User: What surface does this nanobody cover on its target, an HPt domain-containing protein from the TACK group?

Target: MSLVSKKETEEFLETLFRNRLTEAERILQQLTEKYPEDSRYLHALRGIYLSYVGEDKDSLLHTIYTNEIHRKNIRKIAEHFKTLEGLLGLNDRFFQAWQTVLSLVDKLPEPQKIKPQQTSYT

Starting nanobody: QVQLVESGGGLVQAGGSLRLSCAASGNIDSIYIVGWYRQTPGSQRELVATILRDANTDAGNTNYVDSVKGRFTISGDNAKNTVYLQMSSLKPEDTAVYYCNLGLLDLDHARFEKYWGQGTQVTVSS

Backbone model:
């Protein structure tokens, strides 16, 4: 079974966060054609694309990149996804995609369409 | 589907303590995040503290904005469907309406279903 790689995931996210929306969508289509059996992983990536473009403030992506859960909560959220995957079933590619996405946060550019909430502690 | 009721606000002198409660009614059977926010007239709601919880374990991960670190503690009690904000060493600048926000993680859509309480007033006199 051929699976979407971390490098391909990083390329998609970097393209999306730099606001290259047409190219990001093209990458998703190409991955879908290349990996027809990795549908749960691609469902996660497509959900990220749609929530980014639509500026969905209730999405996990938006919640991660605001000040309330950005850098301070990312490792804690990843730990909860890993624990939940173990409780609900192993090898669910949707949860693995999110673990991969969370592992890339420190390497990715700041998303251009998502602005952190202003906080009073700086 | 889920309703939140905050309680525990009131008038307190500077240096004092209050404990806010956020009680949820309804089903909570997944990962959820509870945030306490506060708002003064003419301003947007601002985050105070968060706790990420799982209905199936006792583990909770907390985060605080710097202005309340060391003074405020967020905690939860799954048996009571309640999250608390223990506030100590209160300052006049902590005066605000405090709201709890509960986000239930929808795993299949990677989205939070968010619910807000009506708010509870905290007033800290000098």
């Amino acid at each position: 079974m051929s699976l979407v790689s971390k490098k391909e995931t990083e390329e998609f996210l970097e393209t999306l966060f730099r606001n290259r929306l047409t190219e990001a969508e093209r990458i998703l289509q190409q991955l879908t054609e290349k990996y027809p059996e990795d549908s749960r992983y691609l469902h996660a990536l497509r959900g990220i694309y749609l929530s980014y473009v639509g500026e969905d403030k209730d999405s996990l992506l938006h919640t991660i990149y605001t000040n309330e859960i950005h850098r301070k909560n990312i490792r804690k959220i990843a730990e909860h996804f890993k624990t939940l995957e173990g409780l609900l079933g192993l090898n669910d590619r949707f949860f693995q995609a999110w673990q991969t996405v969370l592992s890339l946060v420190d390497k990715l550019p700041e998303p251009q369409k998502i602005k952190p909430q202003q906080t009073s502690y700086t | 589907q889920v309703q939140l009721v905050e309680s525990g606000g009131g008038l307190v002198q500077a240096g004092g303590s209050l404990r806010l409660s956020c009680a949820a009614s309804g089903n909570i059977d997944s990962i959820y995040i509870v945030g306490w926010y506060r708002q003064t007239p003419g301003s947007q709601r601002e985050l105070v503290a968060t706790i990420l919880r799982d209905a199936n374990t006792d583990a909770g991960n907390t985060n605080y904005v710097d202005s309340v670190k060391g003074r405020f503690t967020i905690s939860g009690d799954n048996a009571k469907n309640t999250v608390y904000l223990q506030m100590s060493s209160l300052k006049p600048e902590d005066t605000a309406v405090y709201y709890c926000n509960l986000g239930l993680l929808d795993l299949d859509h990677a989205r939070f279903e968010k619910y807000w309480g009506q708010g509870t007033q905290v007033t800290v006199s000098s």

Reply: It covers hydrophobic helical positions, including the target's L60, L84 and W98, and an acidic loop carrying D56 and D58. Numbering is sequential along each chain, and mutations are always in the binder. All structures and shifts in binding here are computed, with no measurement to confirm them.

User: What does L107I+F112R do? Both are in CDR3: L107 rests on target L84, while F112 lies against target L60 and T63 and shares a backbone hydrogen bond with target D58.

Reply: Predicted affinity falls sharply, and no reliable binding mode emerges. Arginine may be a poor substitute for a ring beside hydrophobic L60, though isoleucine could also contribute.

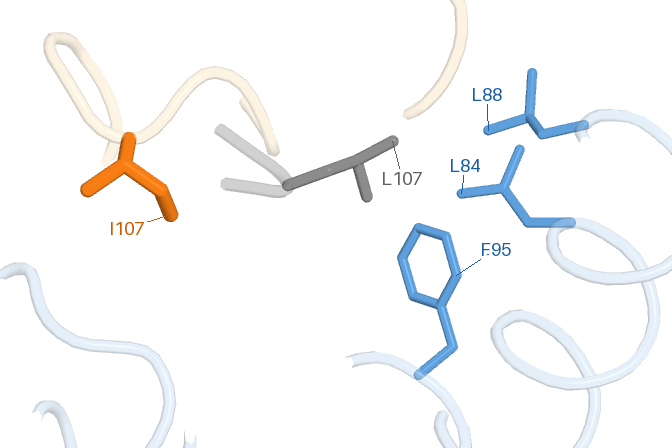
L107I, overlaid on the earlier pose near L84, L88 and F95, with the old side chain gray, the new one orange and target residues blue. Dashes in these pictures mark polar contacts in a single prediction; the description keeps to bonds found in a majority of the models.

User: And L105Y+A110M in CDR3? L105 has no stable contact. A110 nestles against target L60 and W98, hydrogen bonding backbone to backbone with L60.

Reply: The calculation strongly disfavors this mutant and cannot place it with confidence. Methionine may be too large for alanine's niche, but tyrosine's effect cannot be separated out.

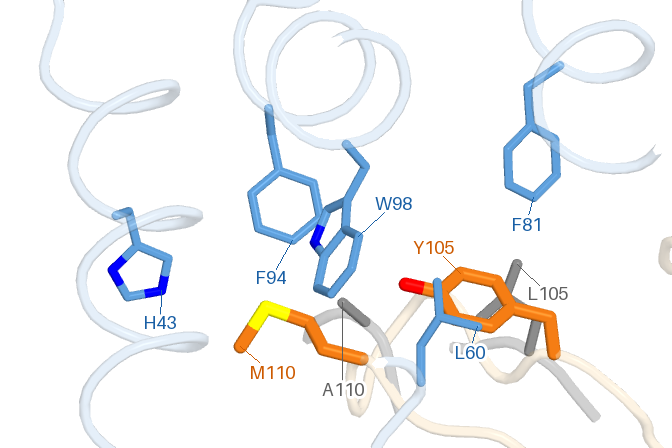
A110M and L105Y with target L60, F81, F94 and W98.

User: What about L52P+N56S+A110S+F112Y? The CDR2 residues L52 and N56 make no lasting contact, while A110 and F112 both lean on target L60.

Reply: Predicted affinity is far lower than for the start, with no dependable pose. New hydroxyls beside a hydrophobic patch could be costly, and proline might distort CDR2.

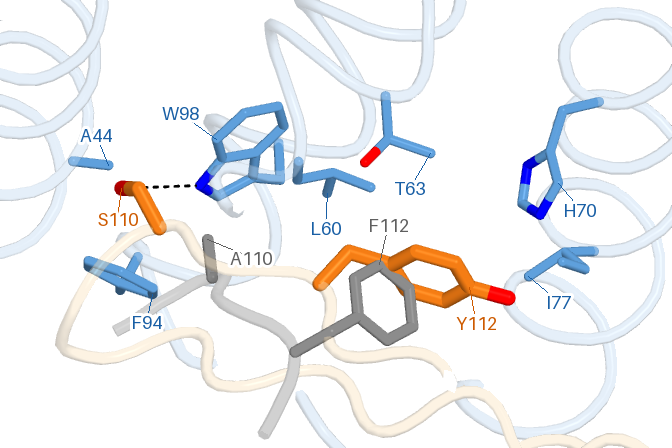
F112Y and A110S with target L60, T63 and W98.

User: How does I31L+L107P fare? I31, in CDR1, sits against target H80, and L107 against target L84.

Reply: Predicted affinity rises, making this the best design so far, and both mutations carry forward. L31 keeps H80 and adds target I77, while P107 still meets L84. Leucine's branching may fit the helix better, and proline may stiffen CDR3; either could account for the gain.

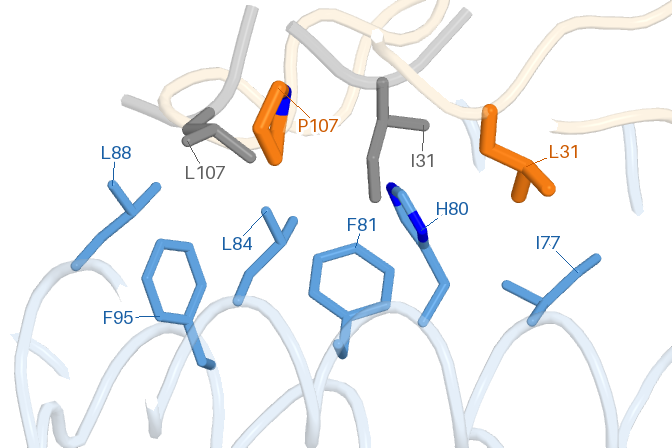
L107P and I31L with target I77, H80 and L84.

User: Now T50S+R111K+F112Y+K114E? T50, in CDR2, grazes target N67. In CDR3, R111 forms salt bridges with target D56 and D58, K114 pairs with D58, and F112 covers target L60 and T63.

Reply: It is heavily disfavored by the calculation against the best design so far, and its placement is uncertain. Glutamate facing an aspartate suggests charge repulsion, although the other mutations may matter too.

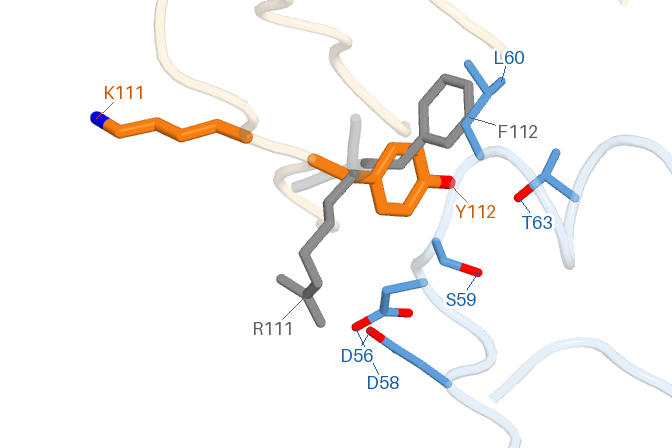
F112Y and R111K, overlaid on the earlier pose near target D56, D58, L60 and T63.

User: What happens with L105G+D108E? L105 now lies against target F81, and D108, also in CDR3, brushes target F94 and F95.

Reply: Predicted affinity drops steeply, with no convincing complex. Glycine removes a hydrophobic side chain and may loosen the loop. This pair cannot tell us what D108E does alone.

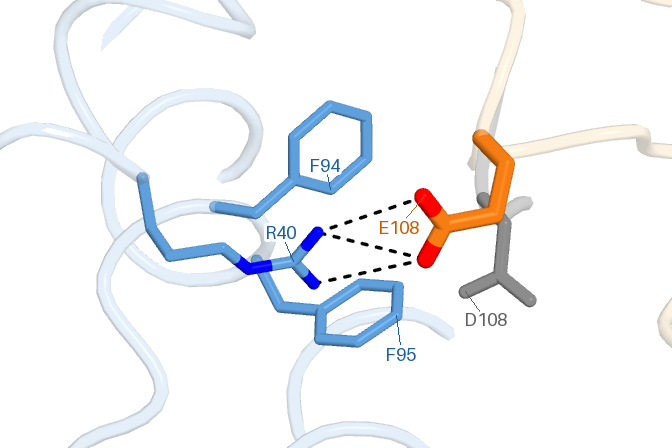
D108E with target R40, F94 and F95.

User: And T50V+D108W? T50 only skims target N67, as D108 does target F94 and F95.

Reply: The calculation disfavors it by a wide margin and finds no trustworthy pose. Tryptophan may be too bulky even among aromatic neighbors, and valine lacks threonine's hydrogen-bonding hydroxyl.

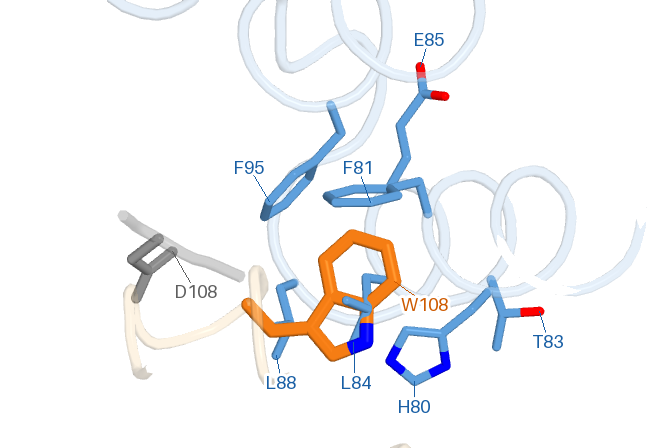
D108W, overlaid on the earlier pose near target F81, L84 and F95.

User: What of P107R+F112L? P107 touches target L84, and F112 spans target L60 and T63.

Reply: Predicted affinity is lower. R107 still reaches L84. L112 retains T63 and the backbone bond to target D58 but loses L60, so leucine probably fills this space less well than the ring. Losing proline's rigidity may add to the cost.

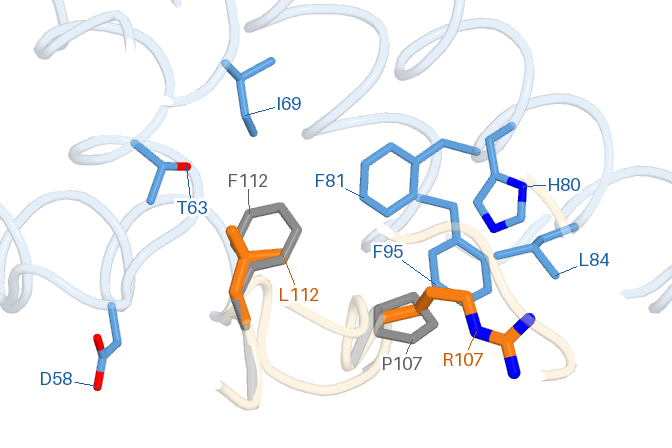
F112L and P107R with target D58, T63 and L84.

User: How about D29S+S30G+R111K+K114R? In CDR1, D29 has no regular partner and S30 grazes target H80. R111 pairs with target D56 and D58, and K114 with D58.

Reply: Predicted affinity rises substantially, and this becomes the best design so far, with all four mutations kept. K111 holds only D56, while R114 bridges D58 and target E68. Contacts at 29 and 30 are unchanged, but binder L31 gains target K76, and binder E46 hydrogen bonds to target S120. Arginine's broad charged group plausibly helps by linking acidic residues, though no mutation is isolated.

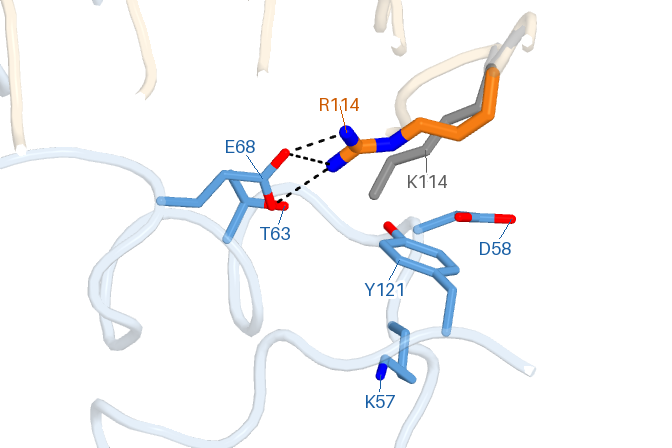
K114R with target D58, E68 and Y121.

User: What does D108E+H109L give? These CDR3 neighbors lightly touch target F94, and D108 also brushes target F95.

Reply: The calculation favors it, so both mutations join the best design so far. E108 forms a salt bridge with target R40, presumably thanks to its extra length. L109 has no stable contact, and binder A110 loses its packing against target L60. D108E also appeared in the disfavored mutant with L105G, so glycine may have been the problem there, or glutamate's benefit may depend on its surroundings.

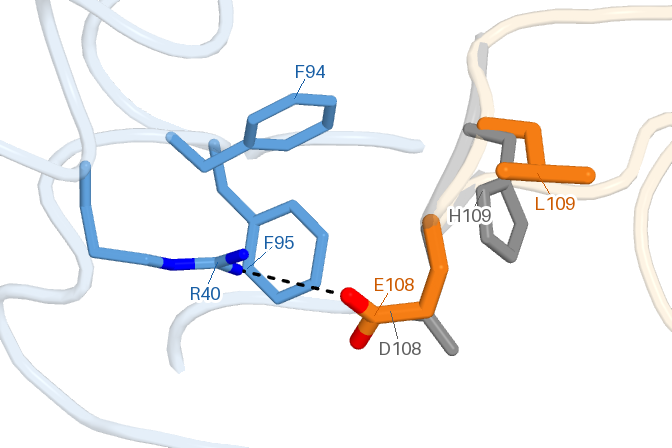
D108E and H109L with target R40, F94 and F95.

User: And G30H+A59D+P107I+E108L? G30 skims target H80, A59 in CDR2 has no steady partner, P107 meets target L84, and E108 pairs with target R40.

Reply: Predicted affinity is much lower, despite new contacts. H30 rests on H80, D59 pairs with target K76, I107 spreads over target H80, F81 and L84, and L108 meets target F95. However, the R40 salt bridge disappears, and binder R45 and E46 release target Y121 and S120. Those losses may outweigh the gains.

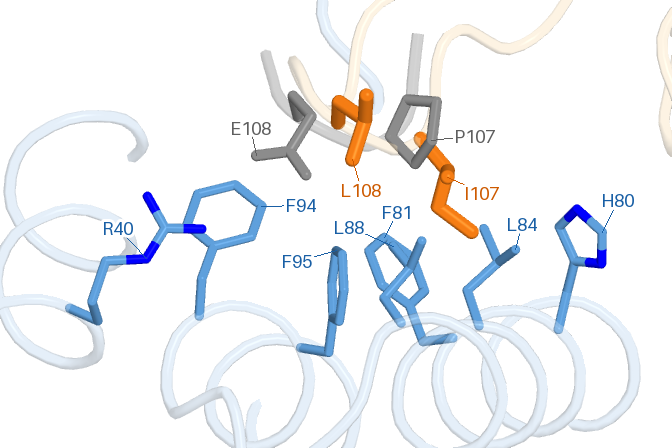
P107I and E108L with target R40, H80, F81, L84 and F95.

User: What about I33V+P107E+E108Y+A110S? I33, in CDR1, lies against target E68 and I69. P107 touches target L84, E108 target R40, and A110 target W98.

Reply: Here predicted affinity falls a long way. V33 keeps only I69, and Y108 trades R40 for target F95. E107 hydrogen bonds to target H80, and S110 to W98. Putting polar groups against largely hydrophobic surface may cost more than these bonds repay, especially with the salt bridge gone.

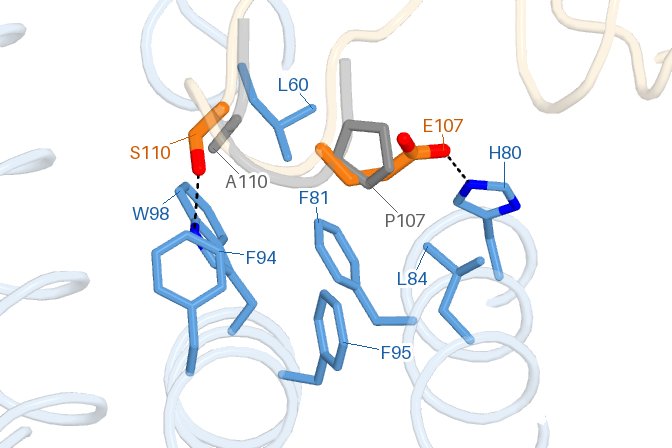
P107E and A110S with target H80, L84 and W98.

User: How does L105K+F112Y do? L105 now just brushes target H80 and F81, while F112 covers target L60 and T63.

Reply: It is strongly disfavored by the calculation, without a credible pose. That matches every mutant that replaces L105 or carries Y112, though neither change appears alone. Leucine may support the loop's shape, and tyrosine's hydroxyl may not fit.

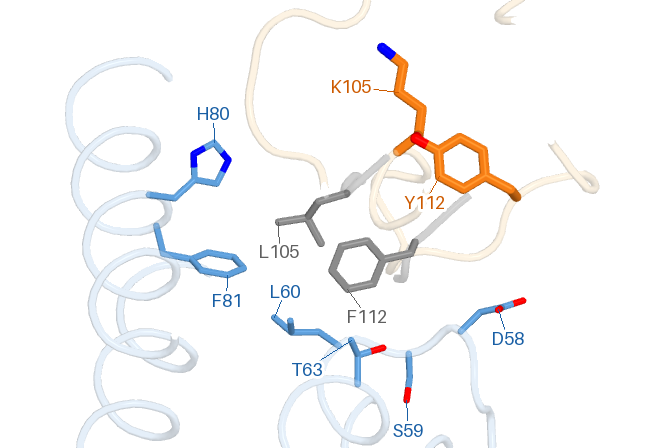
F112Y and L105K, overlaid on the earlier pose near target L60, T63, H80 and F81.

User: And R53I+A59V+K111R+F112R? In CDR2, R53 grazes target K76 and A59 has no stable contact. K111 pairs with target D56 and touches target S59, and F112 sits on target L60 and T63.

Reply: Predicted affinity is lower. I53 leaves K76, which V59 now skims. R111 adds a salt bridge to target D58, while R112 hydrogen bonds to T63 and pairs with target E68 but loses L60. Binder I33, E46 and L47 also shed contacts. Extra charge pairs apparently fail to make up for the lost packing.

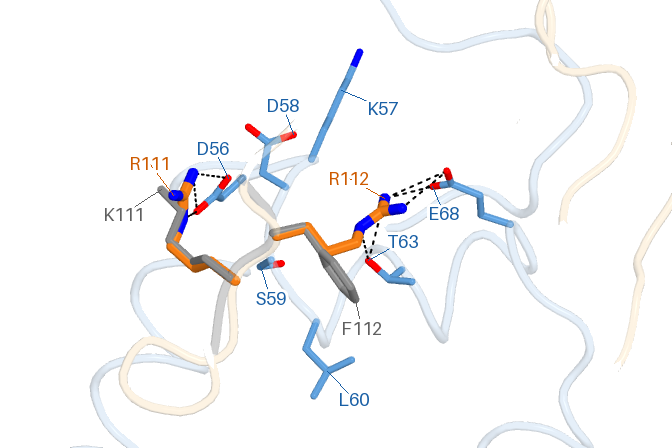
F112R and K111R with target D56, D58, L60, T63 and E68.

User: What does I33L+A110G do? I33 rests on target E68 and I69; A110 rests on target W98 and shares a backbone bond with target L60.

Reply: The calculation disfavors it. L33 keeps the same partners, and G110 retains the backbone bond but loses W98, suggesting that alanine's methyl group matters. Contacts also shift elsewhere, including the loss of binder E46's bond to target S120.

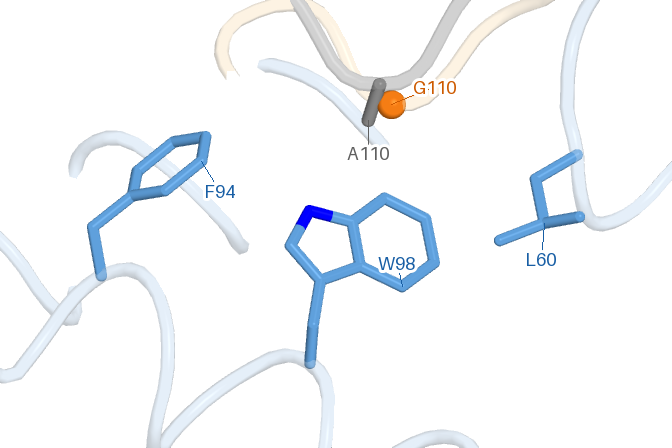
A110G with target L60, F94 and W98.

User: Which design comes out best overall?

Reply: The one carrying D29S+S30G+I31L+L107P+D108E+H109L+R111K+K114R. Its predicted affinity is far higher than the starting design's, and its interface is modelled with confidence.

Final nanobody: QVQLVESGGGLVQAGGSLRLSCAASGNISGLYIVGWYRQTPGSQRELVATILRDANTDAGNTNYVDSVKGRFTISGDNAKNTVYLQMSSLKPEDTAVYYCNLGLLDPELAKFERYWGQGTQVTVSS

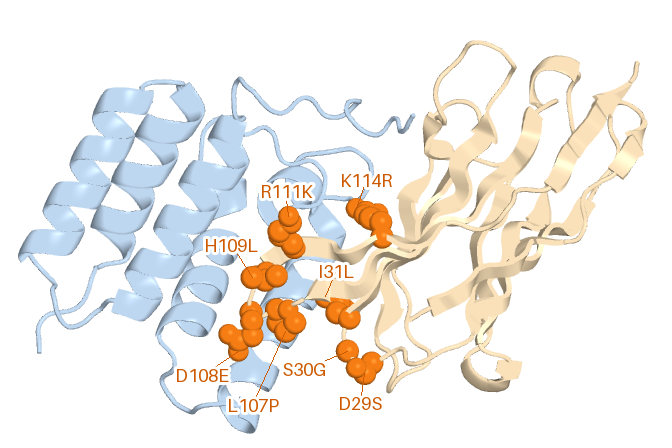
The final complex, with the target pale blue, the binder pale orange and side chains that differ from the start as orange spheres.

User: So what does this target want from a binder?

Reply: The predictions favor a CDR3 combining close hydrophobic fit with well-placed charges. That means alanine at 110 against target W98 and phenylalanine at 112 against target L60 and T63, with both backbones hydrogen bonding to the target. They favor lysine at 111 and arginine at 114 facing target D56, D58 and E68, glutamate at 108 reaching target R40, and proline at 107 on target L84.

Beyond CDR3, the favored design places L31 on the target's K76–H80 stretch of helix and I33 on target E68 and I69. Binder framework residues, including Y37, R45, E46 and W116, hold the target's tail around S120 and Y121.

The calculations argue against replacing L105, A110 or F112, putting a large hydrophobic residue at 108, or making 114 acidic. Since mutations always come in groups, these preferences are inferences, and added contacts alone do not guarantee higher predicted affinity.